# Design review of a nanobody against an Aquimarina DUF3052 protein

The starting design was a 118-residue nanobody (VHH), modelled against a largely helical face of a DUF3052 domain-containing protein from Aquimarina.

Target sequence: MEASKIFKKLLVHKANRLLIYNAPDHYEAICHGISFDRQFTNAEKNVYDFIQIFAQKQEELEAVLPQIIPYATYDGLFWICYPKGTGNIKSNINRSTTWEAFSLINYKPVTQVAIDQTWTAMRGRPVDRVGK

Starting nanobody: QVQLQESGGGLVQAGGSLRLSCAASGTISSLYIVGWYRQAPGKERELVAGITSSGATPYADSVKSRFTISRDNAKNTVYLQMNSLKPEDTAVYYCAAMRRGSYGLDYWGQGTQVTVSS

A model of the two together, with the target as the first chain:
């Protein structure tokens, strides 16, 4: 549990307004030193320059993505976090299906980092910021 | 070589209905039509409704319960039934597709205008 290392990988230090959605309890515990929202429904549109979405079911990920996008700043930090295939959590989300989820909102993946032994985080950016 | 052909757009009064169709032709092996996106003047293109490979049917909140997406696999066609149309639904509507193994929506139709008058 190395919160400062994880936050450096996720570029938390660049963020002003954070949404961390559906995080597991052990991850929320390491976030005690930062201010973030867990829900977006009471926020203004276009306010979060850091979004981190945890999901274990592809269908639920895909349903929530179009609901969250209006609250994201353009080309802010946008992370989808999903269970590692080698971990203990049974999930239908993997690297390939996470790429499909980003495509749904017209984003492309740009990097992937390990959070811990259980979770991977993948960053996406708007397609016009990635080229191609 | 892929062509995505949208049809069904037009001018309609508020409260009315339209049905959009998107058909793919050409080199369609591994091609997957994701669904419908729209772009109003001065705004970014947004997802309206999709049918994903996982079987989910995501809708934008603004159209949920009013729009219904469906797919006819035999015709390689995706439909958007738009009911209870509002002036805020006025936009160019695009269908989009990707290939298996692709990193994004590489195929787009030319777009069809939907205009909802008050």
């Amino acid at each position: 549990m190395e919160a400062s290392k994880i936050f450096k990988k996720l570029l938390v230090h660049k963020a002003n307004r954070l949404l961390i959605y559906n995080a597991p309890d052990h991850y929320e515990a390491i976030c005690h030193g930062i201010s973030f929202d867990r829900q977006f429904t009471n926020a203004e549109k276009n306010v979060y320059d850091f979004i981190q979405i945890f999901a274990q079911k592809q269908e639920e990920l895909e349903a929530v993505l179009p609901q969250i996008i209006p609250y994201a700043t353009y080309d802010g930090l946008f992370w989808i976090c999903y269970p590692k295939g080698t971990g203990n959590i049974k999930s239908n989300i993997n690297r390939s299906t996470t790429w499909e989820a980003f495509s749904l909102i017209n984003y492309k993946p740009v990097t992937q980092v390990a959070i811990d032994q259980t979770w991977t985080a993948m960053r996406g950016r708007p397609v016009d910021r990635v080229g191609k | 070589q892929v062509q995505l052909q949208e049809s069904g757009g037009g001018l309609v009064q508020a409260g009315g209905s339209l049905r959009l169709s998107c058909a793919a032709s050409g080199t369609i092996s591994s091609l997957y039509i994701v669904g419908w996106y729209r772009q109003a003047p001065g705004k970014e293109r947004e997802l309206v409704a999709g049918i994903t490979s996982s079987g989910a049917t995501p809708y934008a909140d603004s159209v949920k319960s009013r729009f219904t997406i469906s797919r006819d696999n035999a015709k390689n066609t995706v439909y958007l039934q738009m009911n209870s149309l509002k002036p805020e639904d006025t936009a160019v509507y695009y269908c989009a597709a990707m290939r298996r193994g692709s990193y994004g929506l590489d195929y787009w139709g030319q777009g069809t205008q939907v205009t909802v008058s008050s």

Every structure here was predicted, and every binding outcome was computed from those models rather than measured. Numbering is sequential along each chain and follows no antibody scheme. Residues belong to the nanobody unless marked as the target's.

Framework residues Tyr37 and Leu47 and CDR2 residues Thr52 and Pro58 gathered around target Leu104, with Tyr37 hydrogen bonding to its backbone. In CDR2, Thr52 and Ser54 hydrogen bonded to target Glu62, and Ser53 to target Glu100. CDR3 set Met98 against target Glu100, Tyr103 against target Trp99 and Lys108, and Leu105 against target Ser103 and Asn106.

Each variant was built from, and compared with, the best design at that point, called the parent sequence.

## Thr52 to Ile, Ser54 to Asp

Mutating Thr52 to Ile and Ser54 to Asp was predicted to weaken binding greatly. Both original residues had hydrogen bonded to target Glu62, and the variant could not be placed reliably. Isoleucine lacks a hydroxyl and aspartate could repel the glutamate, so either may have been responsible.

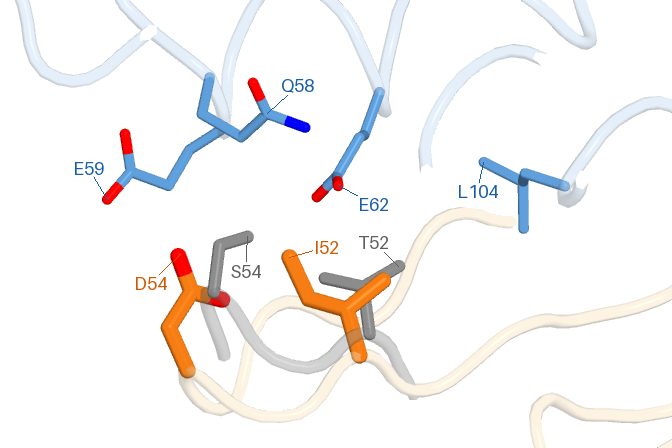
Thr52 to Ile and Ser54 to Asp, overlaid on the parent pose near target Gln58, Glu62 and Leu104, with old side chains gray, new ones orange and target residues blue. Dashes in these pictures mark polar contacts in a single prediction; the text counts only contacts that most of the models share.

## Pro58 to Arg, Tyr103 to Phe, Leu105 to Gln

The variant carrying Pro58 to Arg, Tyr103 to Phe and Leu105 to Gln had much lower predicted affinity than the parent sequence. No dependable complex emerged. Pro58 had rested on target Leu104, where a long, charged arginine plausibly fitted poorly, although the mutations were not separated.

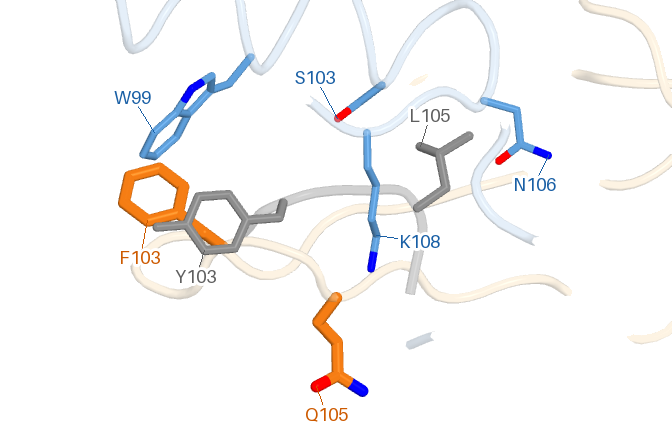
Tyr103 to Phe and Leu105 to Gln, overlaid on the parent pose near target Trp99, Ser103, Asn106 and Lys108.

## Met98 to Tyr, Gly104 to Asn, Asp106 to Glu

In silico, affinity with Met98 to Tyr, Gly104 to Asn and Asp106 to Glu declined relative to the parent sequence. Tyr98 kept methionine's contact with target Glu100 and added a hydrogen bond. Asn104 only grazed target Ser103 and Lys108, and position 106 stayed out of lasting contact. These contacts did not explain the decline.

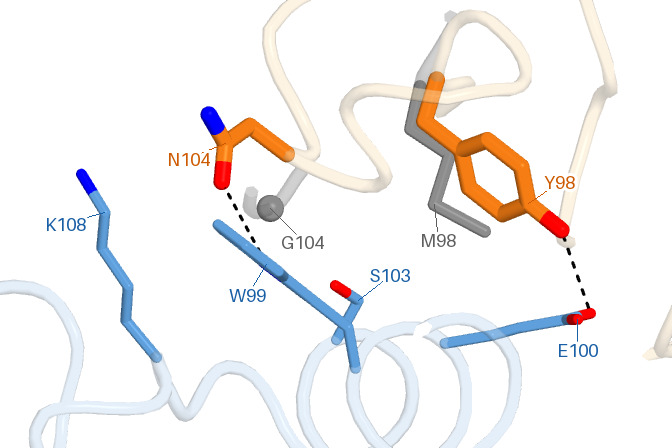
Met98 to Tyr and Gly104 to Asn, with target Trp99, Glu100, Ser103 and Lys108.

## Tyr32 to Gly, Ser54 to Thr, Tyr103 to Phe

As a result of Tyr32 to Gly, Ser54 to Thr and Tyr103 to Phe, predicted affinity increased greatly. Thr54 kept the hydrogen bond to target Glu62 and reached target Glu59 as well as Gln58. Phe103 lay against target Trp99 and Lys108, as tyrosine had.

Position 32 in CDR1 made no consistent contact before or after, but its neighbour Ile33 now packed against target Ser103 and Leu104. Removing the bulky ring may have let the loop settle closer, though no single mutation could be credited. This variant became the parent sequence.

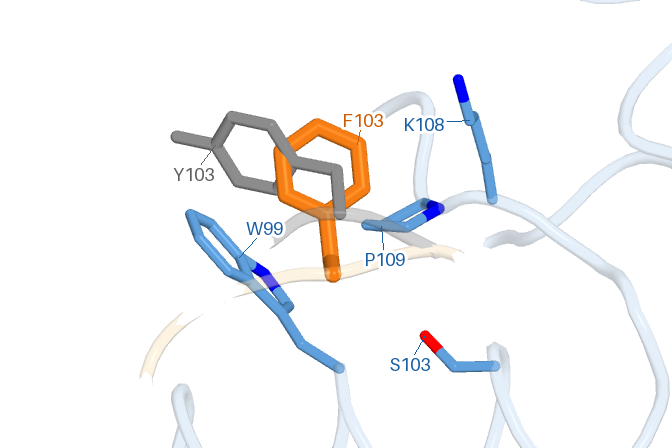
Tyr103 to Phe, with target Trp99, Lys108 and Pro109.

## Ile33 to Val, Met98 to Ile, Gly104 to Asp

The computed outcome for Ile33 to Val, Met98 to Ile and Gly104 to Asp, against the new parent sequence, was a large loss. The binding mode became uncertain. Ile33 and Met98 had both contacted target Glu100, while the Gly104 backbone hydrogen bonded to target Ser103. Reshaping those side chains and replacing the flexible glycine may have spoiled the fit along that helix.

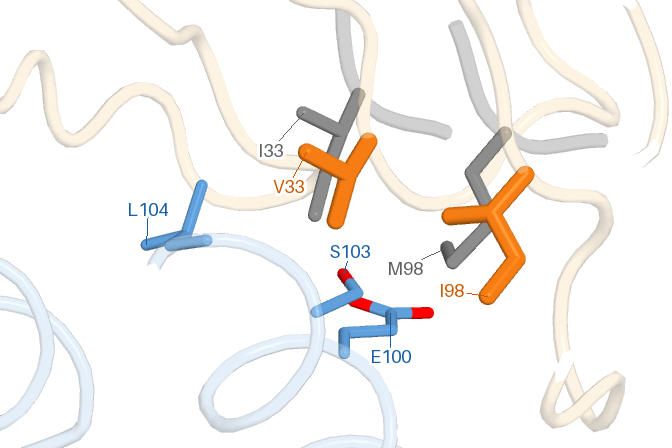
Ile33 to Val and Met98 to Ile, with target Glu100, Ser103 and Leu104.

## Ile33 to Thr, Ala56 to Leu, Phe103 to Tyr

Together, Ile33 to Thr, Ala56 to Leu and Phe103 to Tyr sharply weakened modelled binding. Isoleucine had spanned target Glu100, Ser103 and Leu104, whereas the smaller, more polar threonine reached only the leucine. Leu56 leaned on target Glu62 and Tyr103 added target Pro109, but these additions apparently could not offset the lost packing.

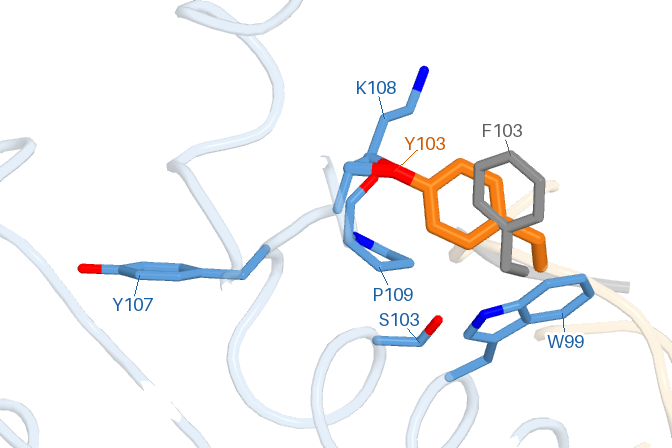
Phe103 to Tyr, with target Trp99, Tyr107, Lys108 and Pro109.

## Phe103 to Tyr, Gly104 to Ser, Leu105 to Val

The variant with Phe103 to Tyr, Gly104 to Ser and Leu105 to Val had far lower predicted affinity than the parent sequence. This stretch of CDR3 had engaged target Trp99, Lys108, Ser103 and Asn106. Without a trustworthy model of the new complex, the cause remained unresolved.

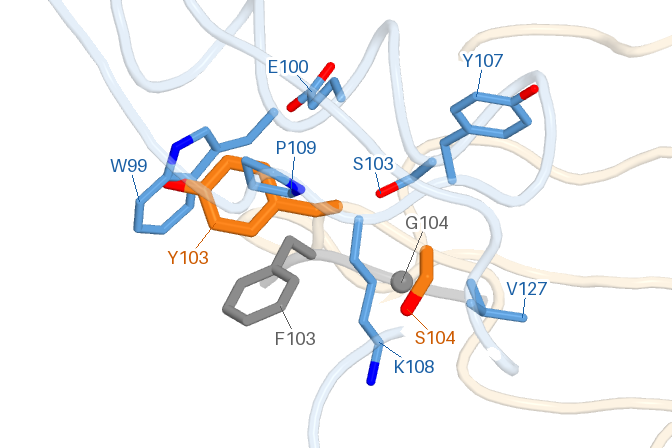
Phe103 to Tyr and Gly104 to Ser, overlaid on the parent pose near target Trp99, Ser103 and Lys108.

## Gly32 to Tyr, Thr54 to Ser, Phe103 to Glu

In silico, affinity with Gly32 to Tyr, Thr54 to Ser and Phe103 to Glu declined steeply from the parent sequence. Glu103 formed a salt bridge with target Lys108, Tyr32 met target Glu100, and Ser54 still bonded to target Glu62. However, position 54 lost target Gln58 and Glu59, Ile33 lost target Ser103 and Leu104, and Gly104 lost its backbone hydrogen bond. Ile33's retreat when Tyr32 returned supported the idea that glycine helped position it.

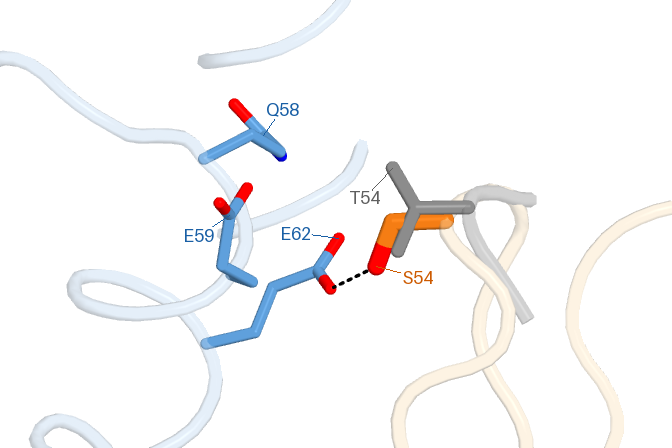
Thr54 to Ser, with target Gln58, Glu59 and Glu62.

## Thr54 to Trp, Phe103 to Ala, Leu105 to His

With Thr54 to Trp, Phe103 to Ala and Leu105 to His, expected affinity decreased greatly. The nanobody found no well-defined position on the target. Tryptophan probably crowded the site where threonine had bonded to target Glu62, and alanine offered little surface to target Trp99.

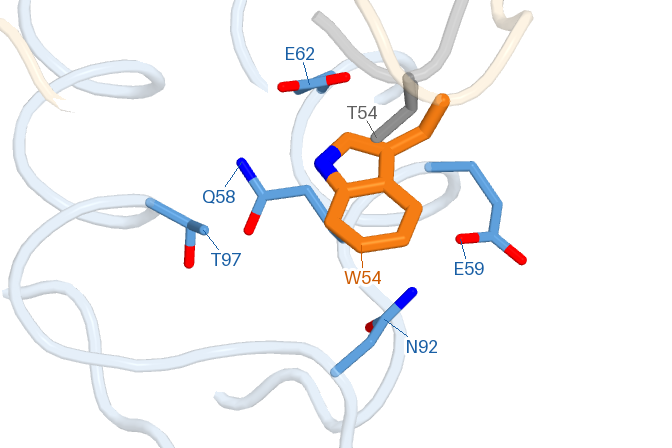
Thr54 to Trp, with target Gln58, Glu59 and Glu62.

## Ile33 to Asn, Leu105 to Asp

The predicted outcome for Ile33 to Asn and Leu105 to Asp was a heavy loss against the parent sequence. The new contacts could not be read reliably. Both mutations made a hydrophobic side chain polar, which likely cost packing around target Leu104 and Asn106.

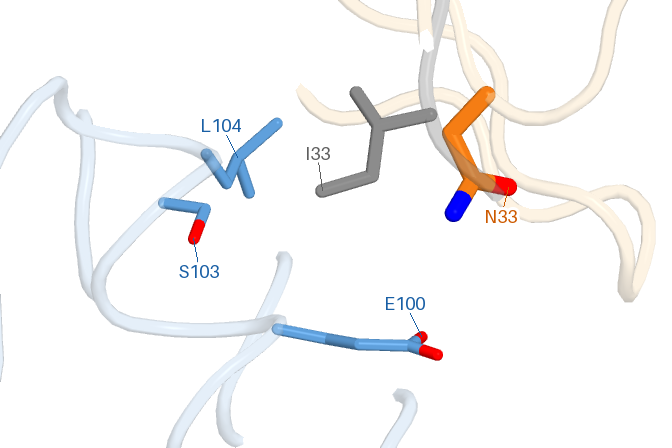
Ile33 to Asn, overlaid on the parent pose near target Glu100, Ser103 and Leu104.

## Thr52 to Asn, Tyr59 to Phe

Changing Thr52 to Asn and Tyr59 to Phe was predicted to weaken binding severely, and left the pose uncertain. Tyr59 had only brushed target Pro66, making position 52 the likelier cause. Asparagine can hydrogen bond, but may not reproduce threonine's combination of a hydroxyl for target Glu62 and a methyl for target Leu104.

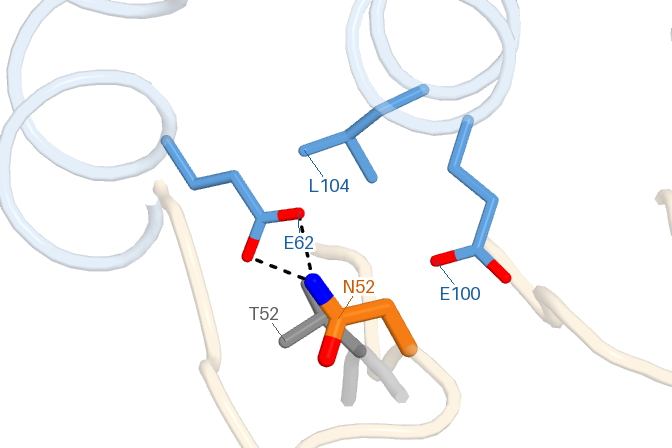
Thr52 to Asn, with target Glu62, Glu100 and Leu104.

## Thr54 to Ile, Tyr59 to Arg, Leu105 to Tyr

The variant combining Thr54 to Ile, Tyr59 to Arg and Leu105 to Tyr had much lower computed affinity than the parent sequence. It gave no convincing complex. Isoleucine is branched like threonine, but its side chain cannot hydrogen bond to target Glu62, which may have contributed.

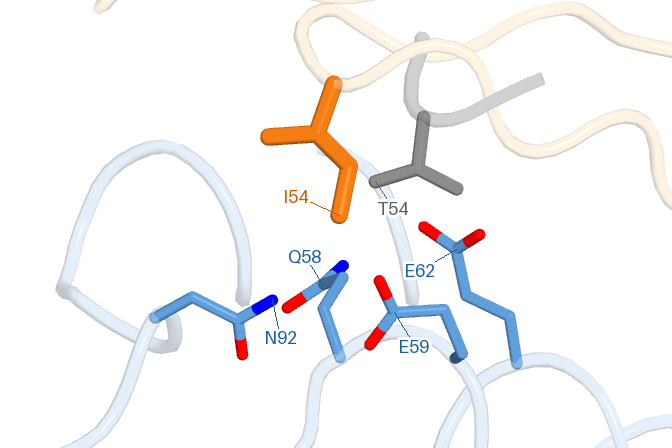
Thr54 to Ile, with target Gln58, Glu59 and Glu62.

## Tyr59 to Ile, Phe103 to Ile

In silico, affinity with Tyr59 to Ile and Phe103 to Ile improved over the parent sequence. Position 59 still only skimmed target Pro66. Ile103 kept target Trp99 and exchanged target Lys108 for Pro109, a plausible match for a compact aliphatic side chain. Pro58 also gained contact with target Glu62, and Met98 with target Ser103. Either mutation could have helped, and both were carried into the new parent sequence.

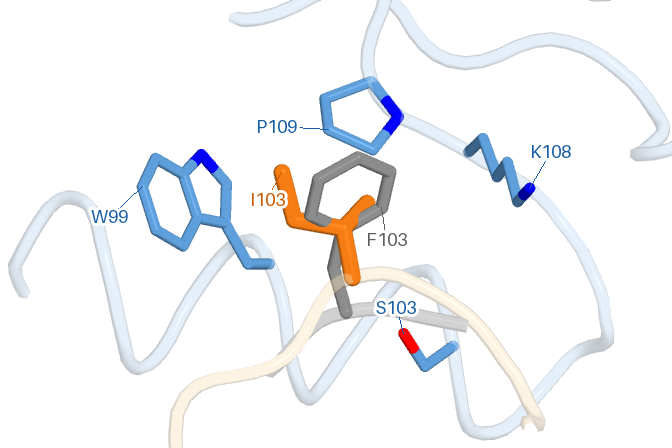
Phe103 to Ile, with target Trp99, Lys108 and Pro109.

## Thr54 to Ser, Ile103 to Arg

After Thr54 to Ser and Ile103 to Arg, predicted affinity held about level. Ser54 kept the bond to target Glu62 but left target Gln58. Arg103 gave up target Pro109 yet stayed against target Trp99, where a new backbone hydrogen bond may have offset the one lost between Gly104 and target Ser103. The parent sequence was retained.

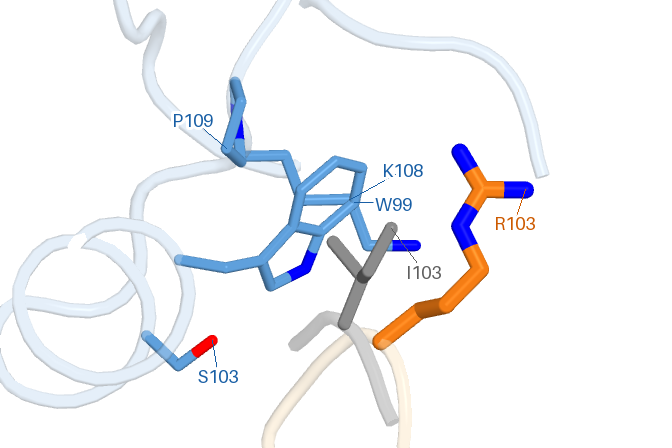
Ile103 to Arg, with target Trp99, Lys108 and Pro109.

## Ser102 to Thr, Gly104 to Ser

The modelled outcome for Ser102 to Thr and Gly104 to Ser, compared with the parent sequence, was a loss. Position 102 remained at the fringe of target Trp99. Ser104 kept the backbone hydrogen bond to target Ser103, and Ile103 gained one there too. The contacts did not account for the loss, though the loop may have preferred glycine's flexibility.

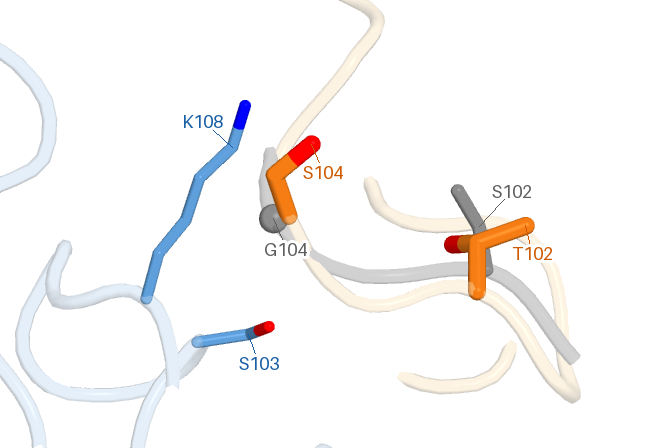
Gly104 to Ser and Ser102 to Thr, with target Ser103 and Lys108.

## Gly50 to Pro, Thr54 to Gln, Ile103 to Val

Introducing Gly50 to Pro, Thr54 to Gln and Ile103 to Val greatly weakened predicted binding. No reliable placement was found. Proline may have distorted the backbone beside target Leu104, and glutamine may have been too long to replace threonine at target Glu62.

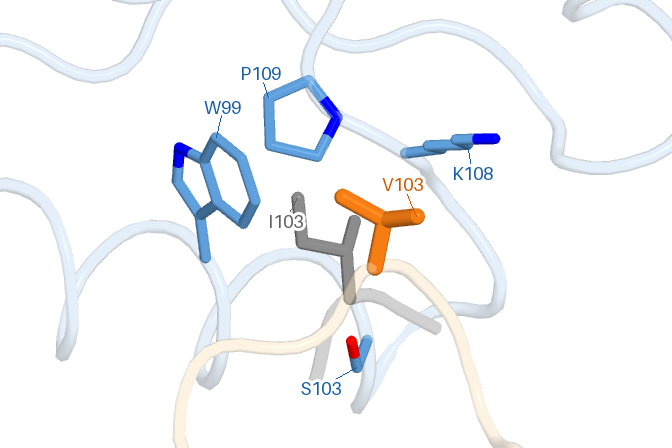
Ile103 to Val, with target Trp99, Lys108 and Pro109.

## The final design

The best design came from the Tyr59 to Ile and Phe103 to Ile variant, and its predicted binding was far better than the starting design's. Its net mutations were Tyr32 to Gly, Ser54 to Thr, Tyr59 to Ile and Tyr103 to Ile.

Final nanobody: QVQLQESGGGLVQAGGSLRLSCAASGTISSLGIVGWYRQAPGKERELVAGITSTGATPIADSVKSRFTISRDNAKNTVYLQMNSLKPEDTAVYYCAAMRRGSIGLDYWGQGTQVTVSS

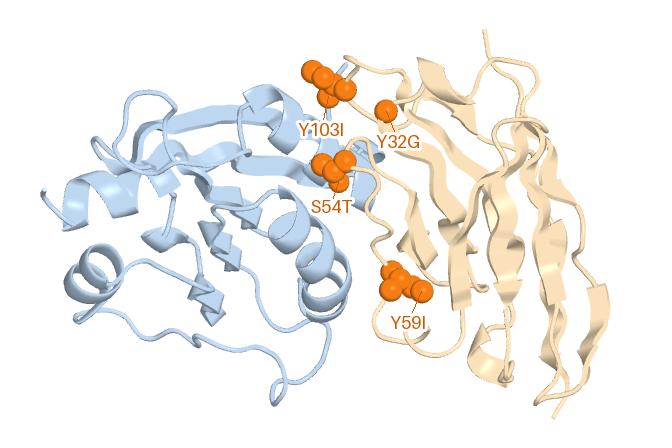
The final complex, with the target pale blue, the nanobody pale orange and side chains that differ from the start as orange spheres.

## What the target wanted from a binder

The predictions favored close packing around target Leu104, supplied in the confidently modelled final complex by Ile33, Tyr37, Leu47, Thr52 and Pro58. Every variant replacing Ile33 fared much worse, and its fullest packing came with Gly32 beside it. Tyr37 and Leu47 were never varied.

Toward target Glu62 and Glu100, the models favored small hydroxyl side chains: Thr52, the unvaried Ser53, and threonine or serine at 54. In CDR3 they favored a residue at 103 that lay against target Trp99, with isoleucine in the best design and arginine comparable alongside Ser54. Met98, Gly104 and Leu105 were best left alone.

The predictions disfavored variants with acidic, bulky or hydroxyl-free residues facing target Glu62, smaller or polar residues at 33, or any tested replacement of Gly104. Because mutations always came in groups, these preferences remained inferences. An added hydrogen bond or salt bridge was not enough by itself to signal better predicted binding.